The target is a bacterial DUF551 domain-containing protein.

Target sequence: MKWIAMEEQKPTPKIQFALFLVATDKGVGVAEYWPMDGFRNLRISGNTQYSSYDVTHWMPLPQPPTE

Starting binder: SFSEEDMEEEFEEFVEDMGDMSESEKELFRSQFGDVFEALVDVVDVLEEEFGMSEEDLKENFRNFFETLRDIWLAMKANS

Folding the sequences together gives this model.
């Protein structure tokens, strides 16, 4: 699994939004991607959310085991 | 700079410190997220060079990132 550059491809969630692993100017974290709005609700430092950041790379969130 | 070996050490230290999980759950977590910690090495240069993160900032960020992954993973398991 590799990071995908935002310049190469944007996330394409199947529904309204999905969670992605992101690399940003605030560090690596987890964020929602909404096709109309972009990334939302970035989590990097515990419960801290950031409202202003630049995402350079993303990758899919690994799926949990079926059991 | 922050190497793949440094990343592996941080990841293993985090997994060992997960005191409320069984050894089999820890192993499943390692299996599930092994590729993620390796991928973090690929963005270290961007974080250090473009965004000015120190080695100490990276260690703190990656530790918090692993905690976030664990919390999400546990929530997904609880809802399965």
């Amino acid at each position: 699994m590799k990071w995908i550059a935002m310049e190469e491809q944007k996330p394409t969630p199947k529904i309204q939004f999905a969670l992605f692993l992101v690399a940003t100017d605030k560090g690596v974290g987890v964020a929602e991607y909404w096709p109309m709005d972009g990334f939302r609700n970035l989590r990097i430092s515990g419960n801290t959310q950031y409202s202003s950041y630049d995402v350079t790379h993303w990758m899919p969130l690994p799926q949990p085991p079926t059991e | 700079s922050f190497s793949e070996e440094d990343m592996e050490e941080e990841f293993e230290e985090f997994v060992e410190d997960m005191g409320d999980m069984s050894e089999s759950e820890k192993e499943l977590f390692r299996s599930q997220f092994g590729d993620v910690f390796e991928a973090l090495v690929d963005v270290v240069d961007v974080l250090e060079e473009e965004f000015g993160m120190s080695e100490e900032d990276l260690k703190e960020n990656f530790r918090n990132f692993f905690e976030t992954l664990r919390d999400i993973w546990l929530a997904m398991k609880a809802n399965s």

Every structure and binding outcome here is computed, and none has been measured.

The D20G variant is predicted to bind about as tightly as its parent, the starting design. Neither aspartate nor glycine makes lasting contact with the target from this binder loop. The change is dropped, since only an improvement replaces the parent.

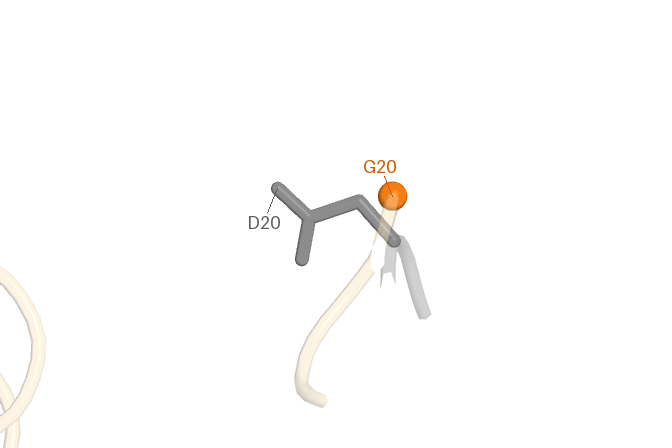
D20G, with the old side chain in gray and the new residue in orange; target residues, otherwise blue, are too distant to appear. Each close-up shows one of several predicted models, with close polar atoms joined by dashes; the description keeps to bonds found in a majority of the models.

Carrying A39G/N61H/F62S, the binder is predicted to bind less well. In helix 2, G39 loses a backbone hydrogen bond to target W3, though binder V36 picks one up. In helix 3, H61 loses the hydrogen bond to target V28's backbone, and S62 gives up packing against that same valine. Any of the three changes could be responsible.

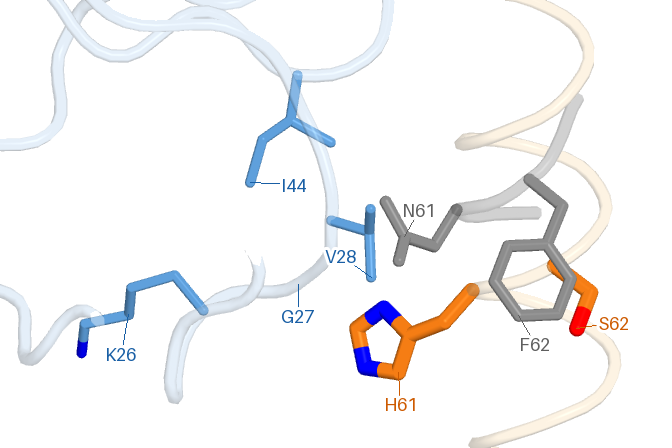
N61H and F62S beside target K26, G27, V28 and I44.

With L28Q/V43Y/D71F present, the binder's hold is expected to stay about the same. In helix 2, Q28 trades packing against target P65 for a hydrogen bond to target T66's backbone. Binder Y43 leaves target W3 but hydrogen-bonds to target T24 and T56, while F71 in helix 3 finds no regular partner. Gains and losses may cancel.

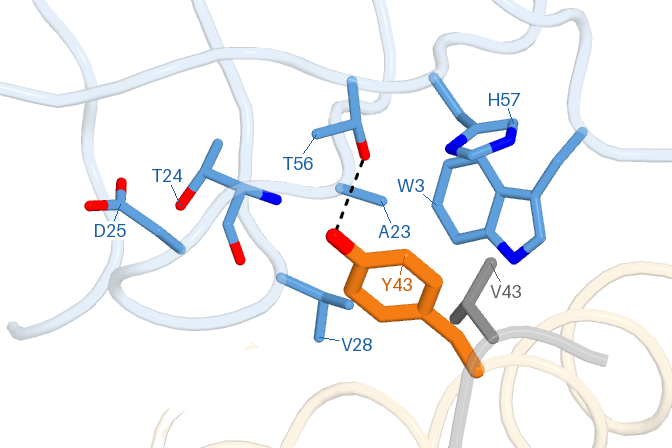
V43Y among target W3, A23, T24 and T56.

The predicted binding verdict on E9R is steady. This helix 1 position stays off the target with either charge, which probably explains the tolerance.

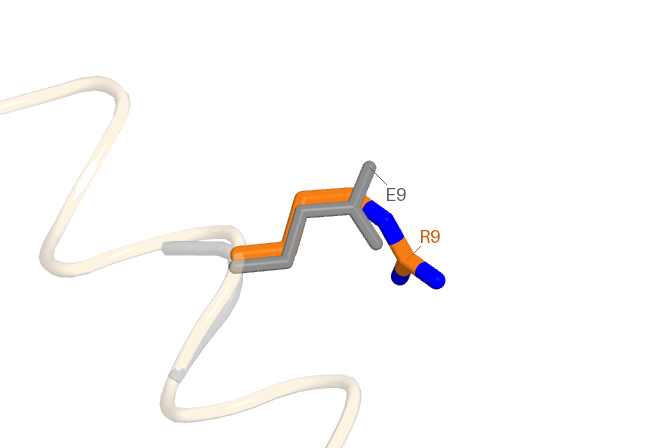
E9R, with no target residue near enough to draw.

The F65H variant is predicted to bind far less tightly than the parent. From helix 3, F65 rests against target L21, V28, G29 and V30; with histidine, no reliable bound arrangement emerges. A smaller, more polar ring likely suits this hydrophobic strand surface poorly, because burying its nitrogens without hydrogen-bond partners is costly.

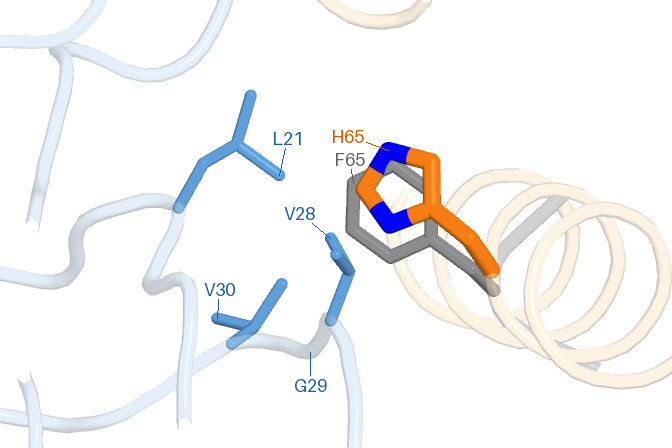
F65H with target L21, V28, G29 and V30.

Carrying F51S, the binder is essentially unchanged in modelled binding. The helix 2 phenylalanine touches target T24, D25 and T56, whereas serine keeps only D25. New contacts nearby, including binder V46 against target H57, may compensate.

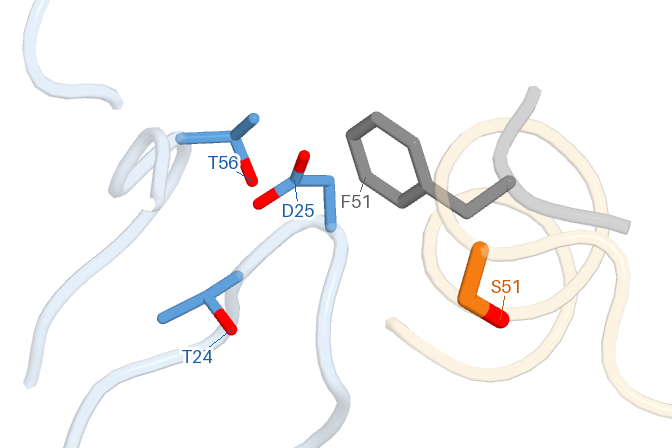
F51S next to target T24, D25 and T56.

With D71E in place, the binder's grip is expected to hold. The change lengthens a helix 3 side chain while keeping its charge, and neither version consistently engages the target.

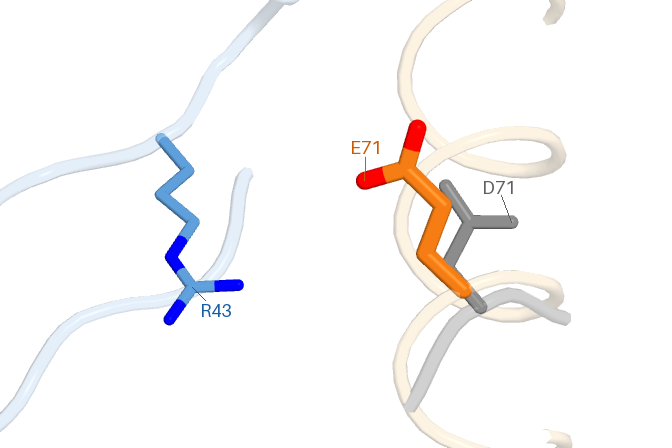
D71E and target R43.

For M76L, the computed binding verdict is steady. Leucine gives up the methionine's contact with target P64, suggesting that this contact near the end of helix 3 contributes little.

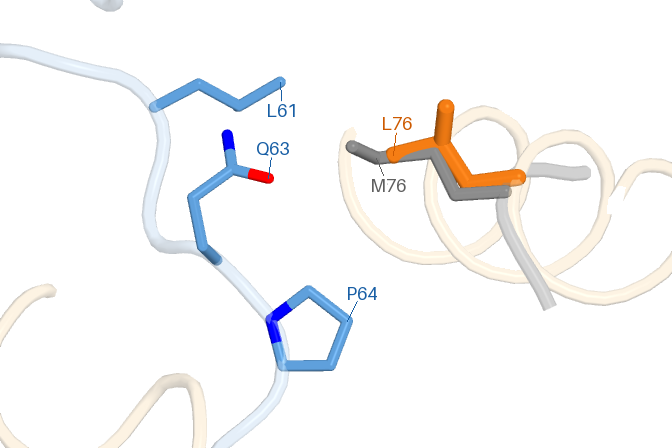
M76L near target L61, Q63 and P64.

The complex with the M53D/F62Y/T68Y variant is predicted to be far weaker than the parent's. In the parent, loop residue M53 lies against target G27, while F62 and T68 in helix 3 meet target V28 and V30, respectively. The variant cannot be placed with confidence. Added charge or bulk along this largely nonpolar stretch could be the cause, but the effects cannot be separated.

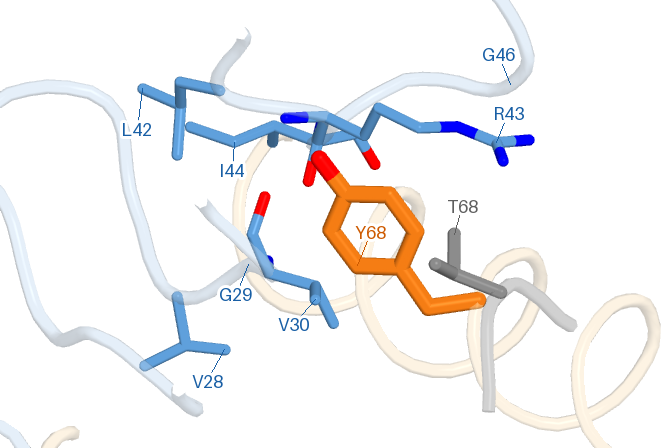
T68Y, with the variant overlaid on the parent's pose, near target V28, V30, R43 and I44.

Carrying F62W, the binder has poorer predicted binding. The larger ring fails to keep phenylalanine's contact with target V28, and helix 2 loses contacts with target A23 and G27. Serine also lost the V28 contact, so this position seems to depend on fit as well as hydrophobicity.

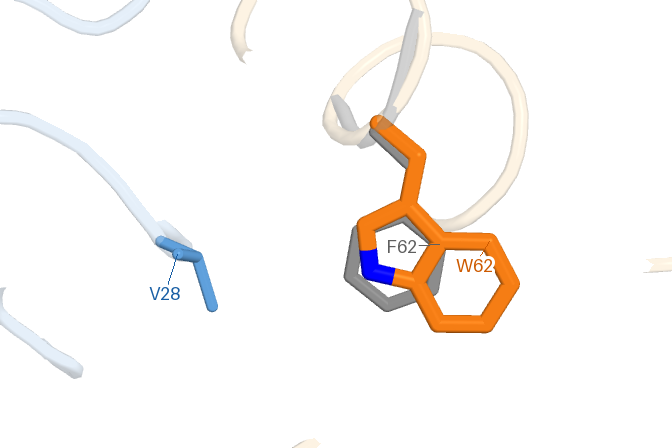
F62W beside target V28.

Given Q32N, the binder is expected to keep about the same hold. In helix 2, glutamine hydrogen-bonds to the backbone of target Q63 and leans on target P64. The shorter asparagine touches target P65 instead, so the original hydrogen bond appears dispensable.

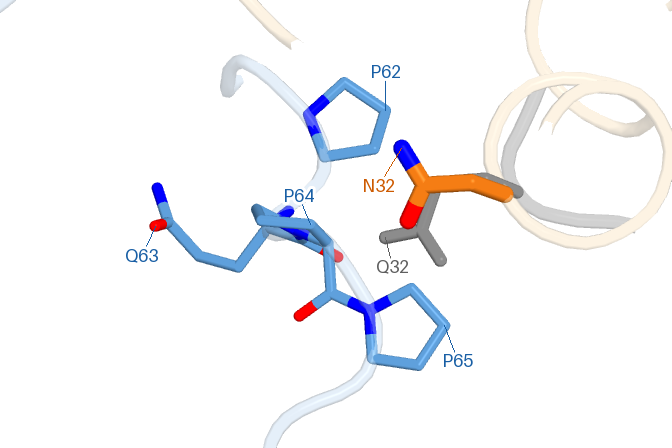
Q32N along target P62, Q63, P64 and P65.

The predicted verdict on V36S is worsened binding. This helix 2 valine sits against target L21, M59 and P62, and serine retains only M59. The hydrogen bond from binder A39 to target W3 also goes, as does the contact from binder L40 to target V28. A small polar residue may seat the helix less well on this greasy surface.

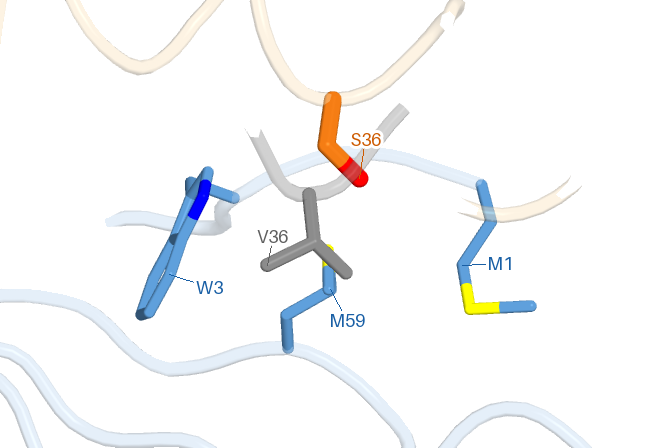
V36S, with the parent overlaid on the variant's pose, near target M1, W3 and M59.

The L47V/F51W/L69Y variant forms a looser predicted complex than the parent. In helix 2, the shorter V47 leaves target G27 and only grazes V28, while W51 gains target A23 and loses T56. In helix 3, Y69 settles against target L61, which leucine only brushed. Binder F33, V43 and M53 each shed a contact, so the larger rings may disturb the fit, though no single change can be blamed.

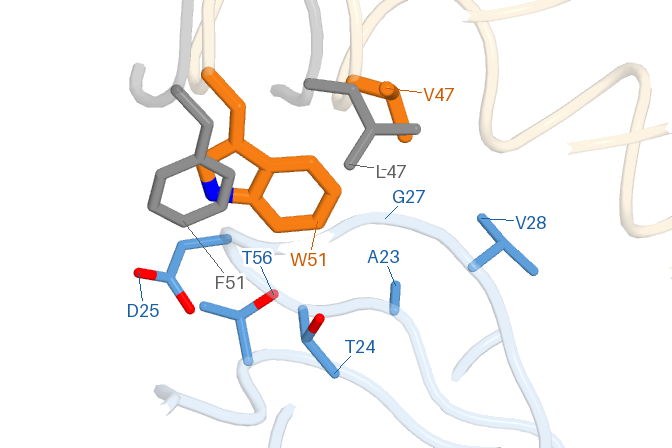
F51W and L47V with target A23, T24, D25, G27, V28 and T56.

Carrying A39P, the binder is about level with the parent in computed binding. Proline keeps the backbone hydrogen bond and packing with target W3 and adds target M1 and M59. Its helix 2 neighbors V36 and V43 lose contacts, perhaps offsetting the gain.

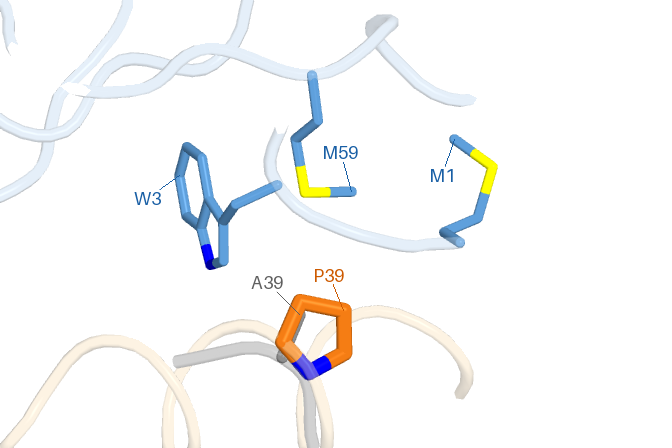
A39P among target M1, W3 and M59.

With E4K/V46F/M76Q present, the binder's hold is predicted to tighten. In helix 2, F46 lies against target T56 and H57, which valine scarcely reached. Position 4 in helix 1 remains off the interface, and Q76 only skims target L61 and P64, where methionine packed against P64. Binder Q32 also gains packing with target P62 and Q63 and a hydrogen bond to the P62 backbone. The aromatic ring's longer reach is a plausible explanation, but V46F is not tested alone. All three changes carry forward in the new parent.

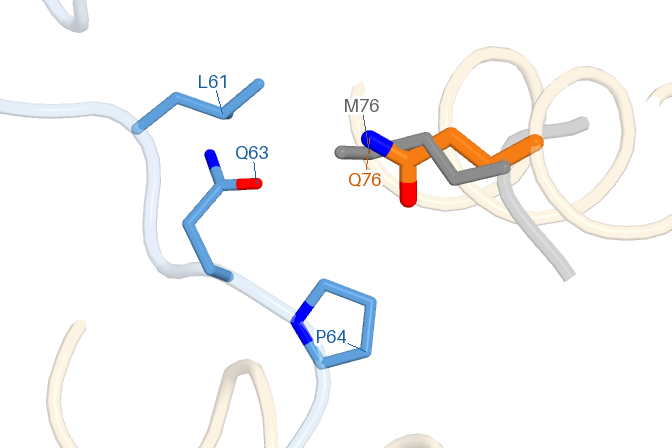
M76Q beside target L61, Q63 and P64.

For F37P on this new parent, the predicted binding verdict is improved. Neither residue makes sustained target contact from this helix 2 position. Nearby, binder S31 gains target P65, while binder V36 loses target L21 and P62. These contacts do not explain the gain, although proline often bends a helix and might reposition this one. F37P is kept, and this variant becomes the parent.

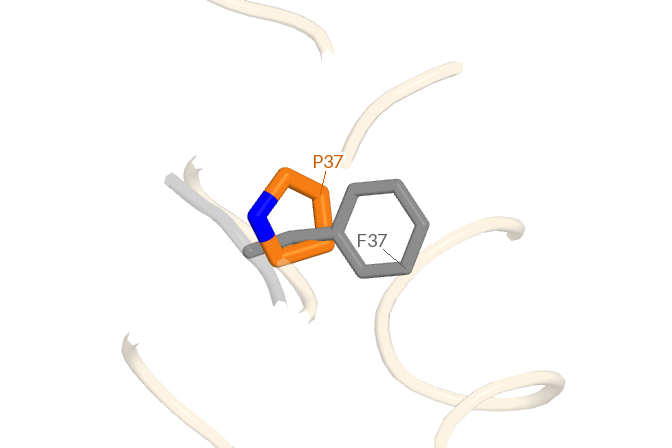
F37P, with no target residue within drawing distance.

The N61M variant is predicted to bind far less tightly than that parent. The helix 3 asparagine touches target G27 and hydrogen-bonds to the backbone of target V28, and with methionine no convincing complex forms. Methionine lacks the side-chain amide, so the loss of a polar anchor is the likely cause. Histidine also lost this bond, in an earlier variant with weaker predicted binding.

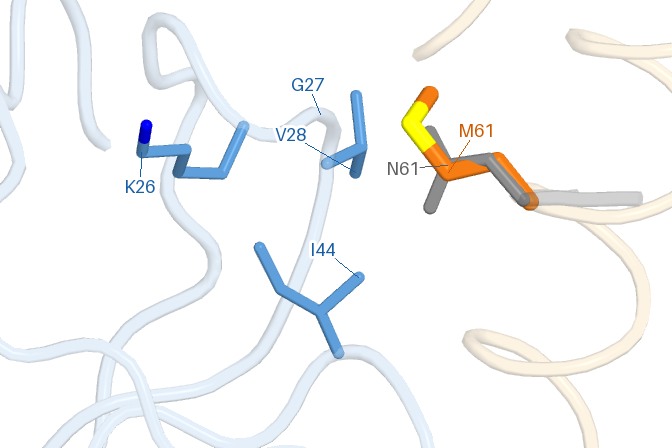
N61M, overlaid on the parent's pose, with target K26, G27, V28 and I44.

The best design overall is E4K/F37P/V46F/M76Q. It has a confidently modelled interface and is predicted to bind far better than the start.

Final sequence: SFSKEDMEEEFEEFVEDMGDMSESEKELFRSQFGDVPEALVDVVDFLEEEFGMSEEDLKENFRNFFETLRDIWLAQKANS

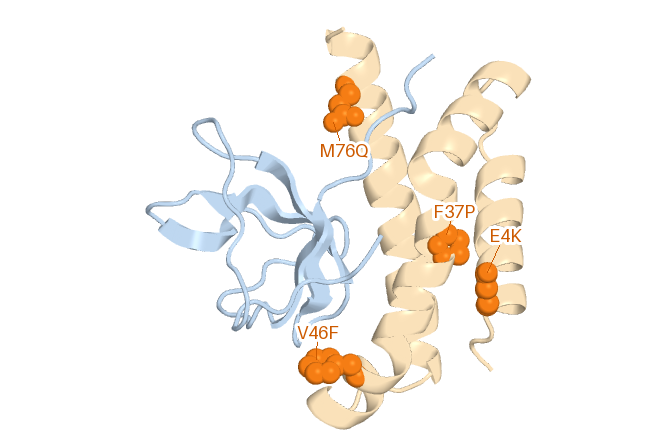
The final complex, with the target in pale blue, the binder in pale orange and the side chains of E4K/F37P/V46F/M76Q as orange spheres.

Against this target, the predictions favor a binder whose helix 3 closely matches the surface around target G27 to V30. That means phenylalanine at binder position 65 over target L21, V28 and G29, and asparagine at 61 to hydrogen-bond with the V28 backbone. Phenylalanine is also preferred at binder position 62, although its V28 contact is not a steady feature of the final complex.

Along helix 2, the favored design has a backbone hydrogen bond from position 39 to target W3, L40 against target V28, and Q32 and F33 beside the target's proline-rich loop. Proline at binder position 37 helps predicted binding, apparently indirectly. An aromatic ring at 46 reaching target T56 and H57 looks useful, though it is only seen together with E4K/M76Q. Valine is preferred over serine at 36 in the starting binder, even though some of its contacts later prove expendable.

The predictions argue most strongly against histidine at binder position 65, methionine at 61 and the M53D/F62Y/T68Y combination. They also disfavor tryptophan at 62, A39G/N61H/F62S and L47V/F51W/L69Y. The single changes tried at binder positions 9, 20, 32, 39, 51, 71 and 76 make little predicted difference, so an added or lost contact is not enough on its own to judge a design.